Substitutions in a minibinder against a LytTR family regulator

An arginine with a proline on either side sat in a loop of the target, a LytTR family transcriptional regulator from Bacteroidota. It offered a binder both a positive charge and a long side chain to lie against.

Target sequence: MIHISRSLPLPRPELVIRLESDASYTNIYYKNQPRPVLMSRTLLHFQRGLPSFWRVSKSALVNPAYVVGIVREDKKYYVRMTDDTLVLIARRRQEETLAALKAISQSD

Starting minibinder, 93 residues: QEKKYSEKAFDKLYELAREAIKDRDIKGGFLQLANFAYEGDEEAIRYVLESFLSREEKEEIMEFLKEIEEEVEDEEVKRFIREIMEEVEKELQ

Here is the predicted structure of the unmutated complex.
Amino acid sequence: MIHISRSLPLPRPELVIRLESDASYTNIYYKNQPRPVLMSRTLLHFQRGLPSFWRVSKSALVNPAYVVGIVREDKKYYVRMTDDTLVLIARRRQEETLAALKAISQSD
Amino acid sequence: QEKKYSEKAFDKLYELAREAIKDRDIKGGFLQLANFAYEGDEEAIRYVLESFLSREEKEEIMEFLKEIEEEVEDEEVKRFIREIMEEVEKELQ
Repeated sequence: MIHISRSLPLPRPELVIRLESDASYTNIYYKNQPRPVLMSRTLLHFQRGLPSFWRVSKSALVNPAYVVGIVREDKKYYVRMTDDTLVLIARRRQEETLAALKAISQSD
Repeated sequence: QEKKYSEKAFDKLYELAREAIKDRDIKGGFLQLANFAYEGDEEAIRYVLESFLSREEKEEIMEFLKEIEEEVEDEEVKRFIREIMEEVEKELQ
């Protein structure tokens, strides 16, 4: 018997701006929606099913399709999203995040 | 762009689910349904119903919706609830 795998870890991932860990839930922020969806899965669960998303910290995954750039504010580095949300980049993730942003901006 | 329901109606339904649904998987599934019903994204609704929710979870969501539909006074919120109920019922049949 062949097991047919599930296609996606959540619906419409192309509309997801970012995911954020919140205690026992993951908040999923969809484009143009007033509230995040709460799901009782770890951020790691979603990361495994969304390989193109950037893990920028222990608590955050971002969709590079919705990244505007990097912002420094108060001695910290953030990814700025298209909805103007600033997502903190963990210190250990800064170099790889900057490299990833440079790579996608040069493909245009 | 043009929404069937106001943001106020969505917020009411969101808060009712947050307060009333204690099972984390059911709450998450319901909020996905409400979210995509608010957007009018029928394909996403169908995906949630087919891929994320068991029959038992769909039945629990239906019971919740029937209860709040009778208790909610705002007609816009009632219409919102009824739309979700219609989608769930299609998948239960």

All structures and binding effects described here were computed, not measured.

In the starting model, the binder's first helix ran past that arginine, target Arg35. The second helix crossed the target strand containing Val37 and Leu38, and the third met the loop around target Pro11. A script chose substitutions in the binder, and each variant was built on and compared with the incumbent, the best design up to that point.

K27Y, Q32Y and A44W together were predicted to make the binder far inferior to the starting design. In the second helix, Gln32 had rested on target Pro11 and Val37, while Lys27, like Ala44 in the third helix, had only grazed the target. The variant could not be placed reliably, so no single aromatic side chain could be blamed.

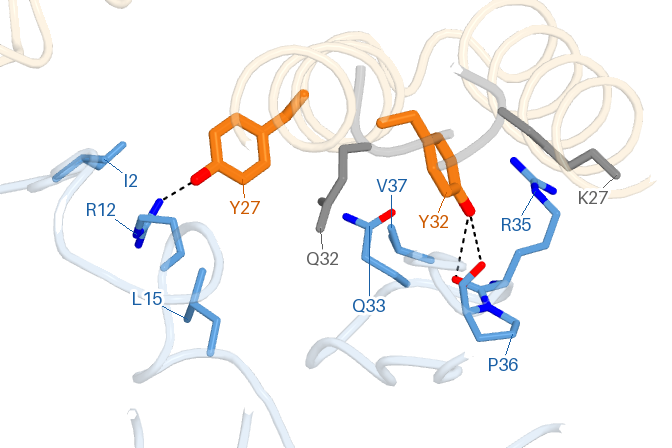
Q32Y and K27Y, with old side chains in gray, new ones in orange and target residues, including Arg35, Pro36 and Val37, in blue. Here and below, any dashes link polar atoms that lie close in one sampled model; the description keeps to bonds found in a majority of the models.

When introduced into the starting binder, K3R, L31V and Y47Q had little effect on predicted binding. Arg3, near the N-terminus, hydrogen-bonded to the backbone of target Asn32, and position 47 moved its backbone hydrogen bond from target Leu8 to Arg12. The shorter Val31 no longer reached target Leu38. Gains and losses may have cancelled, and the incumbent stayed.

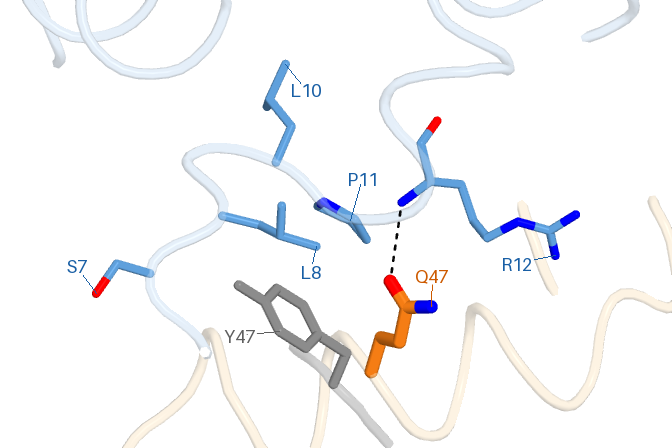
Y47Q beside target Leu8, Pro11 and Arg12.

The variant with R24L and F36Y had a much lower predicted affinity than the incumbent. Both positions lay in the second helix, where Arg24 had leaned on target Tyr25 and Ser40, and Phe36 on target Pro11, Arg12 and Tyr30. No dependable model of the complex emerged to explain the loss.

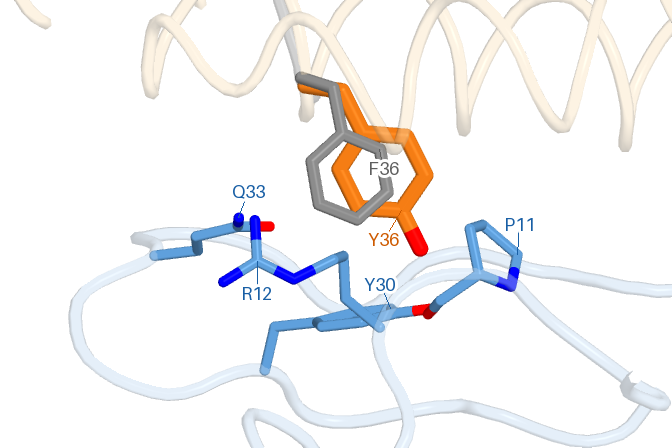
F36Y, laid onto the incumbent's pose, with target Pro11, Arg12, Tyr30 and Gln33.

Following Q32W alone, predicted affinity increased greatly. Where glutamine had touched only target Pro11 and Val37, tryptophan also reached Leu10, Ile28, Tyr30 and Met39, and hydrogen-bonded to Tyr30. An indole probably suited this largely nonpolar pocket because it combines a broad ring surface with a hydrogen-bond donor. This variant became the incumbent.

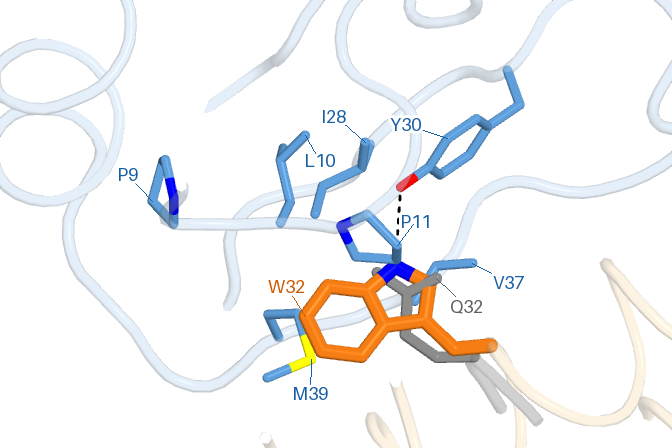
Q32W among target Leu10, Pro11, Ile28, Tyr30, Val37 and Met39.

Next came D11N and E39M, and predicted affinity improved. In the first helix, Asn11 replaced a salt bridge to target Arg35 with a hydrogen bond. In the second, binder Met39 gave up the glutamate's hydrogen bond to target Gln33 and lay along Asn32 and Gln33. Binder Asn35 also gained a hydrogen bond to the backbone of target Arg35. The credit could not be divided, and both substitutions were carried forward.

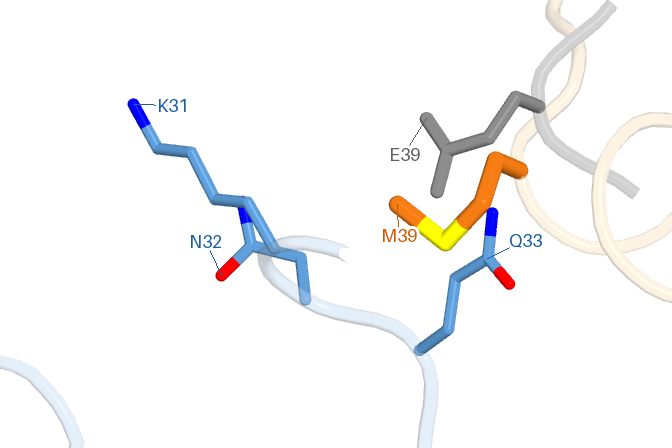
E39M beside target Lys31, Asn32 and Gln33.

In terms of modelled binding, E7H with R18Q made the binder inferior to the incumbent. In the first helix, His7 kept little of the glutamate's contact with target Pro34. Gln18 removed a positive charge near target Arg35 but also lost touch with Leu38, and binder Asn35 lost its hydrogen bonds to the target. These losses may have outweighed any relief from repulsion.

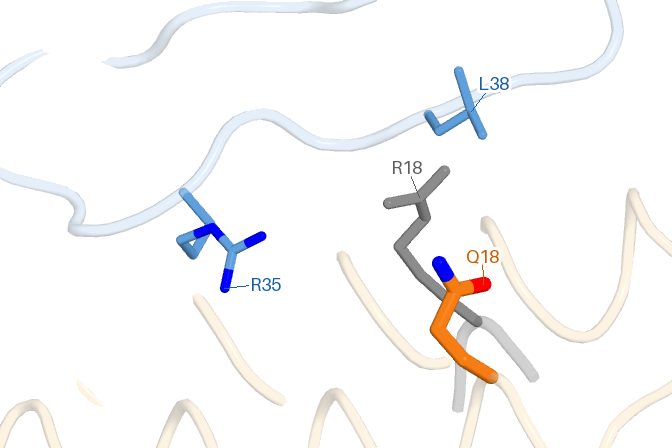
R18Q with target Arg35 and Leu38.

Introduced together, E7D, K27L and L31D severely impaired predicted binding. Neither Asp7 nor Leu27 held a lasting contact with the target. Leu31 had nestled against target Val37 and Leu38, whereas Asp31 kept Val37 and hydrogen-bonded to the Leu38 backbone. That bond may not have repaid the cost of placing a charge on a nonpolar patch.

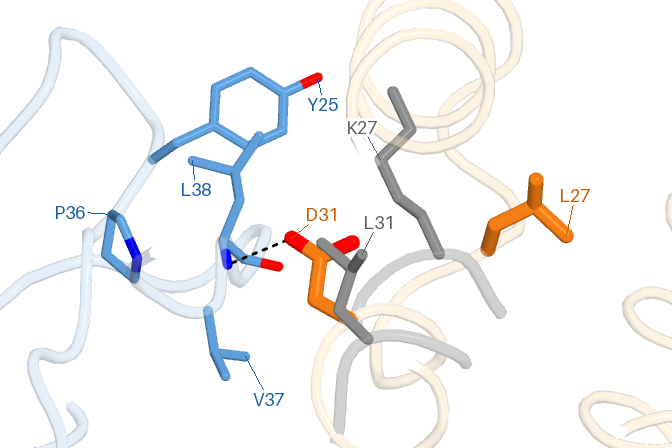
L31D and K27L with target Tyr25, Val37 and Leu38.

The computed affinity of the variant with N11W and Y14E was far lower than the incumbent's. Trp11 lay against target Arg35 without the asparagine's hydrogen bond. Glu14 formed a salt bridge to that arginine but gave up the tyrosine's packing and backbone hydrogen bond at target Pro36, and binder Glu15 lost its own bridge. The new charge pair thus came at the expense of existing contacts.

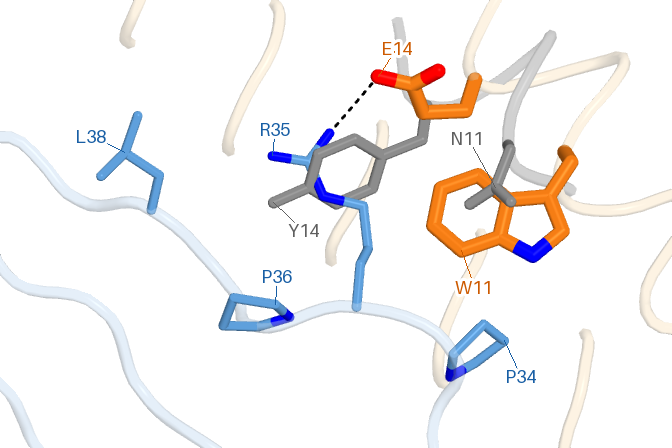
Y14E and N11W with target Pro34, Arg35 and Pro36.

After E15D, R18E and G29F, predicted affinity rose above the incumbent's. Asp15 preserved the salt bridge to target Arg35, and Glu18 turned a like-charge encounter with that residue into another bridge. In the second helix, Phe29 reached target Met39, where glycine had made no stable contact. Better charge matching and added nonpolar contact could each have helped, and all three substitutions passed into the new incumbent.

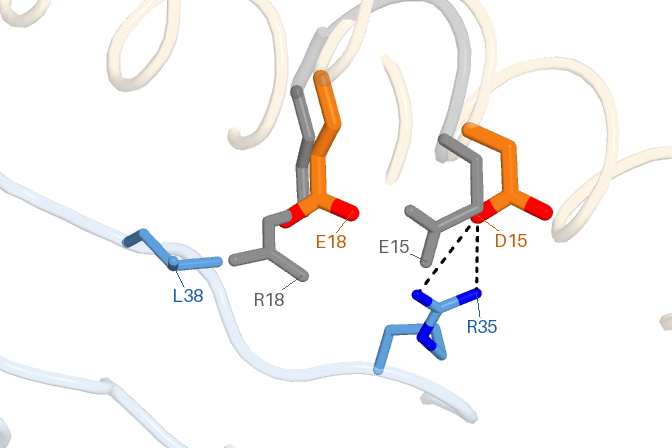
R18E and E15D with target Arg35 and Leu38.

F10A and R24T were tried next, and predicted affinity worsened. Phe10 in the first helix had covered target Pro34 and Arg35, but alanine scarcely reached Pro34. Thr24 touched target Tyr25 and Leu38 without the arginine's hydrogen bonds to Ser24 and Tyr25. Either loss could have mattered, despite new contacts from binder Tyr14 and Asp25.

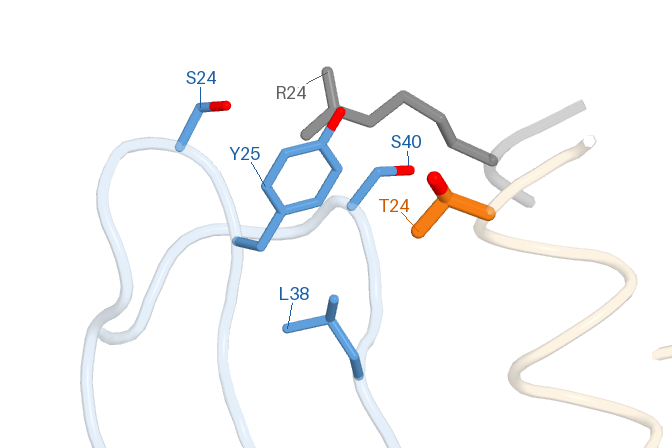
R24T with target Ser24, Tyr25, Leu38 and Ser40.

L31I on its own was expected to leave the binder inferior to the incumbent. Isoleucine retained the contact with target Val37 but not with Leu38. The two side chains are equal in size and similarly nonpolar, so the position of the branch probably made the difference.

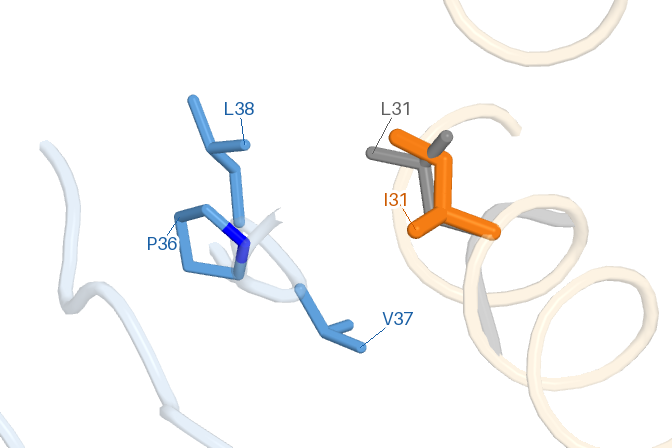
L31I beside target Pro36, Val37 and Leu38.

When introduced alone, W32N greatly impaired modelled binding. Of the pocket that tryptophan had filled, asparagine touched only target Val37, and the binder shifted on the target. A small polar side chain apparently could not anchor the second helix as the indole had.

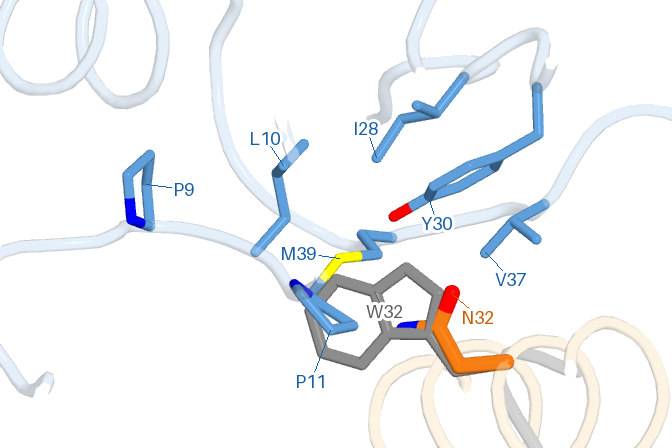
W32N among target Leu10, Pro11, Ile28, Tyr30 and Val37.

Compared with the incumbent, the variant with N11E, R24K and W32E had far lower predicted affinity. Glu32 still hydrogen-bonded to target Tyr30 but no longer reached Leu10, Ile28 or Met39. Glu11 and Lys24 both lacked the hydrogen bonds of the residues they replaced. The result suggested that pocket filling mattered beyond the bond to Tyr30, although the three substitutions were not separated.

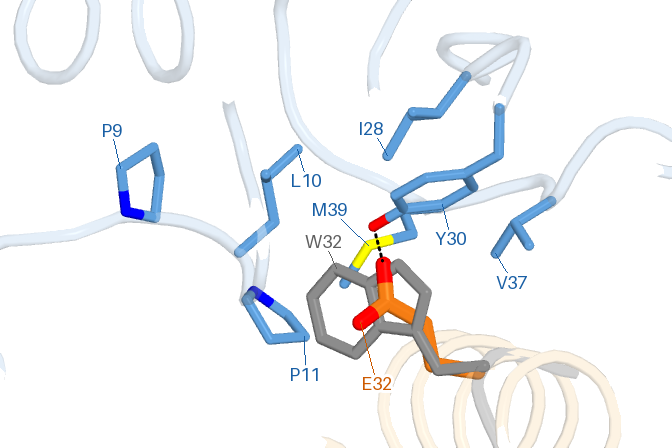
W32E with target Pro11, Ile28, Tyr30, Val37 and Met39.

Following D15R, computed affinity decreased sharply. Aspartate had formed a salt bridge with target Arg35, whereas arginine found no lasting partner. This single substitution pointed to the value of an acid here, though repulsion between the arginines may have added to the loss.

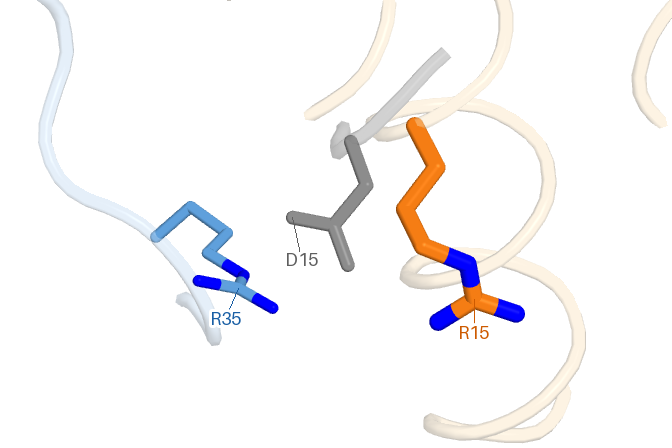
D15R with target Arg35.

Another variant combined F10S, R24Q and W32V, and predicted affinity worsened greatly. It removed the ring over target Pro34, the arginine bonded to target Ser24 and Tyr25, and the indole in the pocket. Its position on the target was too uncertain for new contacts to be read.

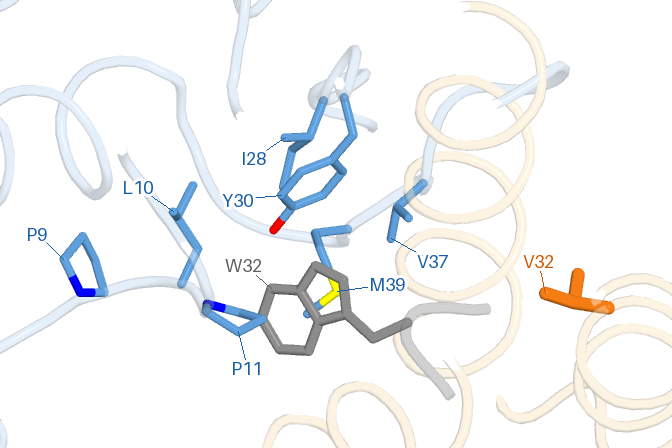
W32V, laid onto the incumbent's pose, with target Pro11, Ile28, Tyr30 and Val37.

F10L with W32E made the binder far inferior to the incumbent in predicted binding. Again the model settled on no trustworthy arrangement. Trading the indole for a charge in a mostly nonpolar pocket was a plausible cause, but losing the ring of binder Phe10 may have contributed.

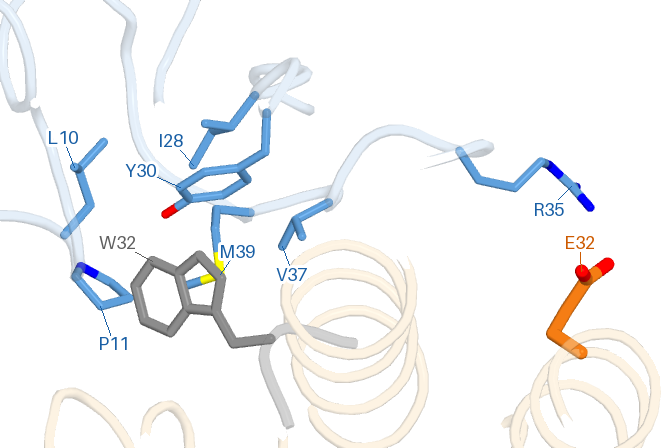
W32E, laid onto the incumbent's pose, with target Leu10, Tyr30, Arg35 and Val37.

Introducing K3Y and L31E strongly impaired predicted binding. Glu31 left target Val37 and Leu38 to touch Met39 and hydrogen-bond to Ser40, while position 3 moved from target Asn32 to Arg35. The whole binder shifted, and its first helix lost packing on target Pro34 and Arg35. The new hydrogen bonds seemingly did not compensate.

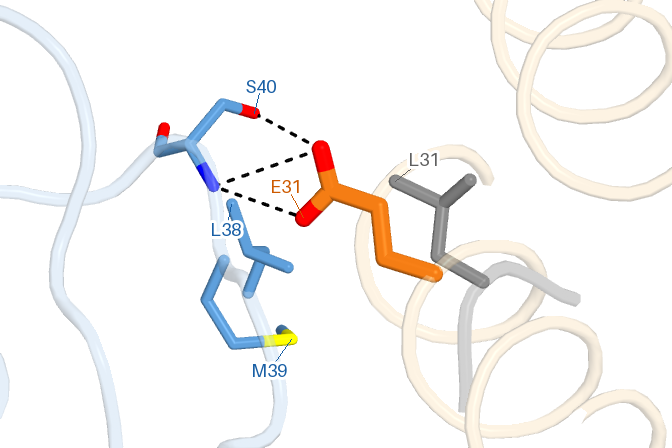
L31E, with the incumbent laid onto the variant's pose, beside target Leu38, Met39 and Ser40.

The R24E variant's predicted affinity was lower than the incumbent's. Glutamate kept both packing and a hydrogen bond with target Tyr25 but lost target Ser24 and Ser40, and binder Leu31 slipped off target Val37. Arginine's reach and its several hydrogen-bond donors probably fitted this spot better.

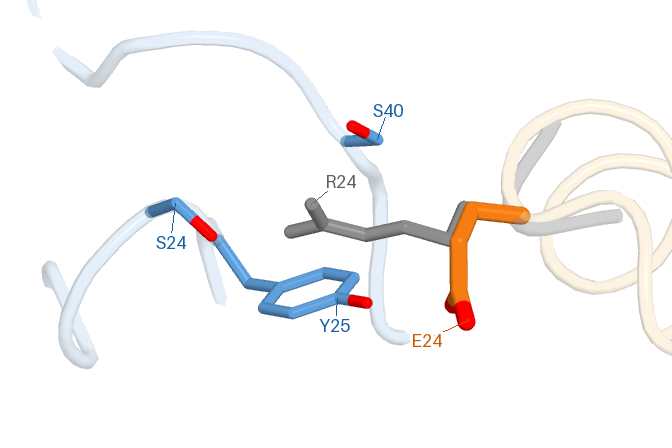
R24E with target Ser24, Tyr25 and Ser40.

The best design of the series carried D11N, E15D, R18E, G29F, Q32W and E39M. It was predicted to bind far better than the start, and its interface was modelled with confidence.

Final sequence: QEKKYSEKAFNKLYDLAEEAIKDRDIKGFFLWLANFAYMGDEEAIRYVLESFLSREEKEEIMEFLKEIEEEVEDEEVKRFIREIMEEVEKELQ

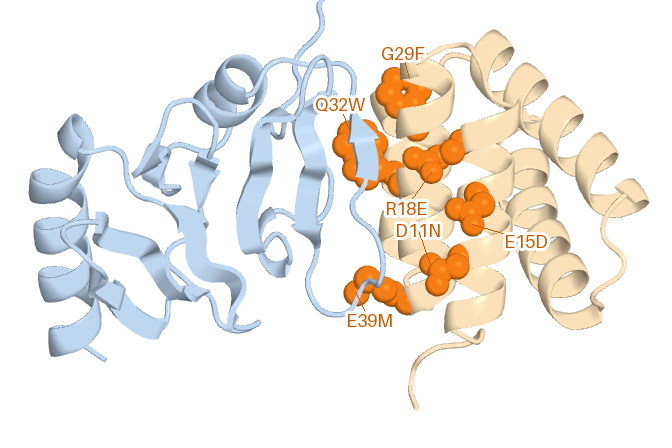
The whole final complex, with the target in pale blue, the binder in pale orange and side chains that differ from the start as orange spheres.

The predictions most clearly favored tryptophan at binder position 32, filling the pocket lined by target Leu10, Pro11, Ile28, Tyr30, Val37 and Met39. Single substitutions also supported an acid at position 15 facing target Arg35, leucine at 31 against target Val37 and Leu38, and arginine at 24 beside target Ser24 and Tyr25. Support for binder Phe10, Asn11, Tyr14, Glu18, Phe29 and Met39 was less direct, because they changed only in combinations. Overall, the models preferred a mix of acidic, neutral polar and aromatic side chains around target Arg35, and well-fitted nonpolar ones over the neighboring strand. They disfavored designs with a smaller residue at 32, a positive charge at 15 or an acid at 31, and those that gained a polar bond by giving up established packing.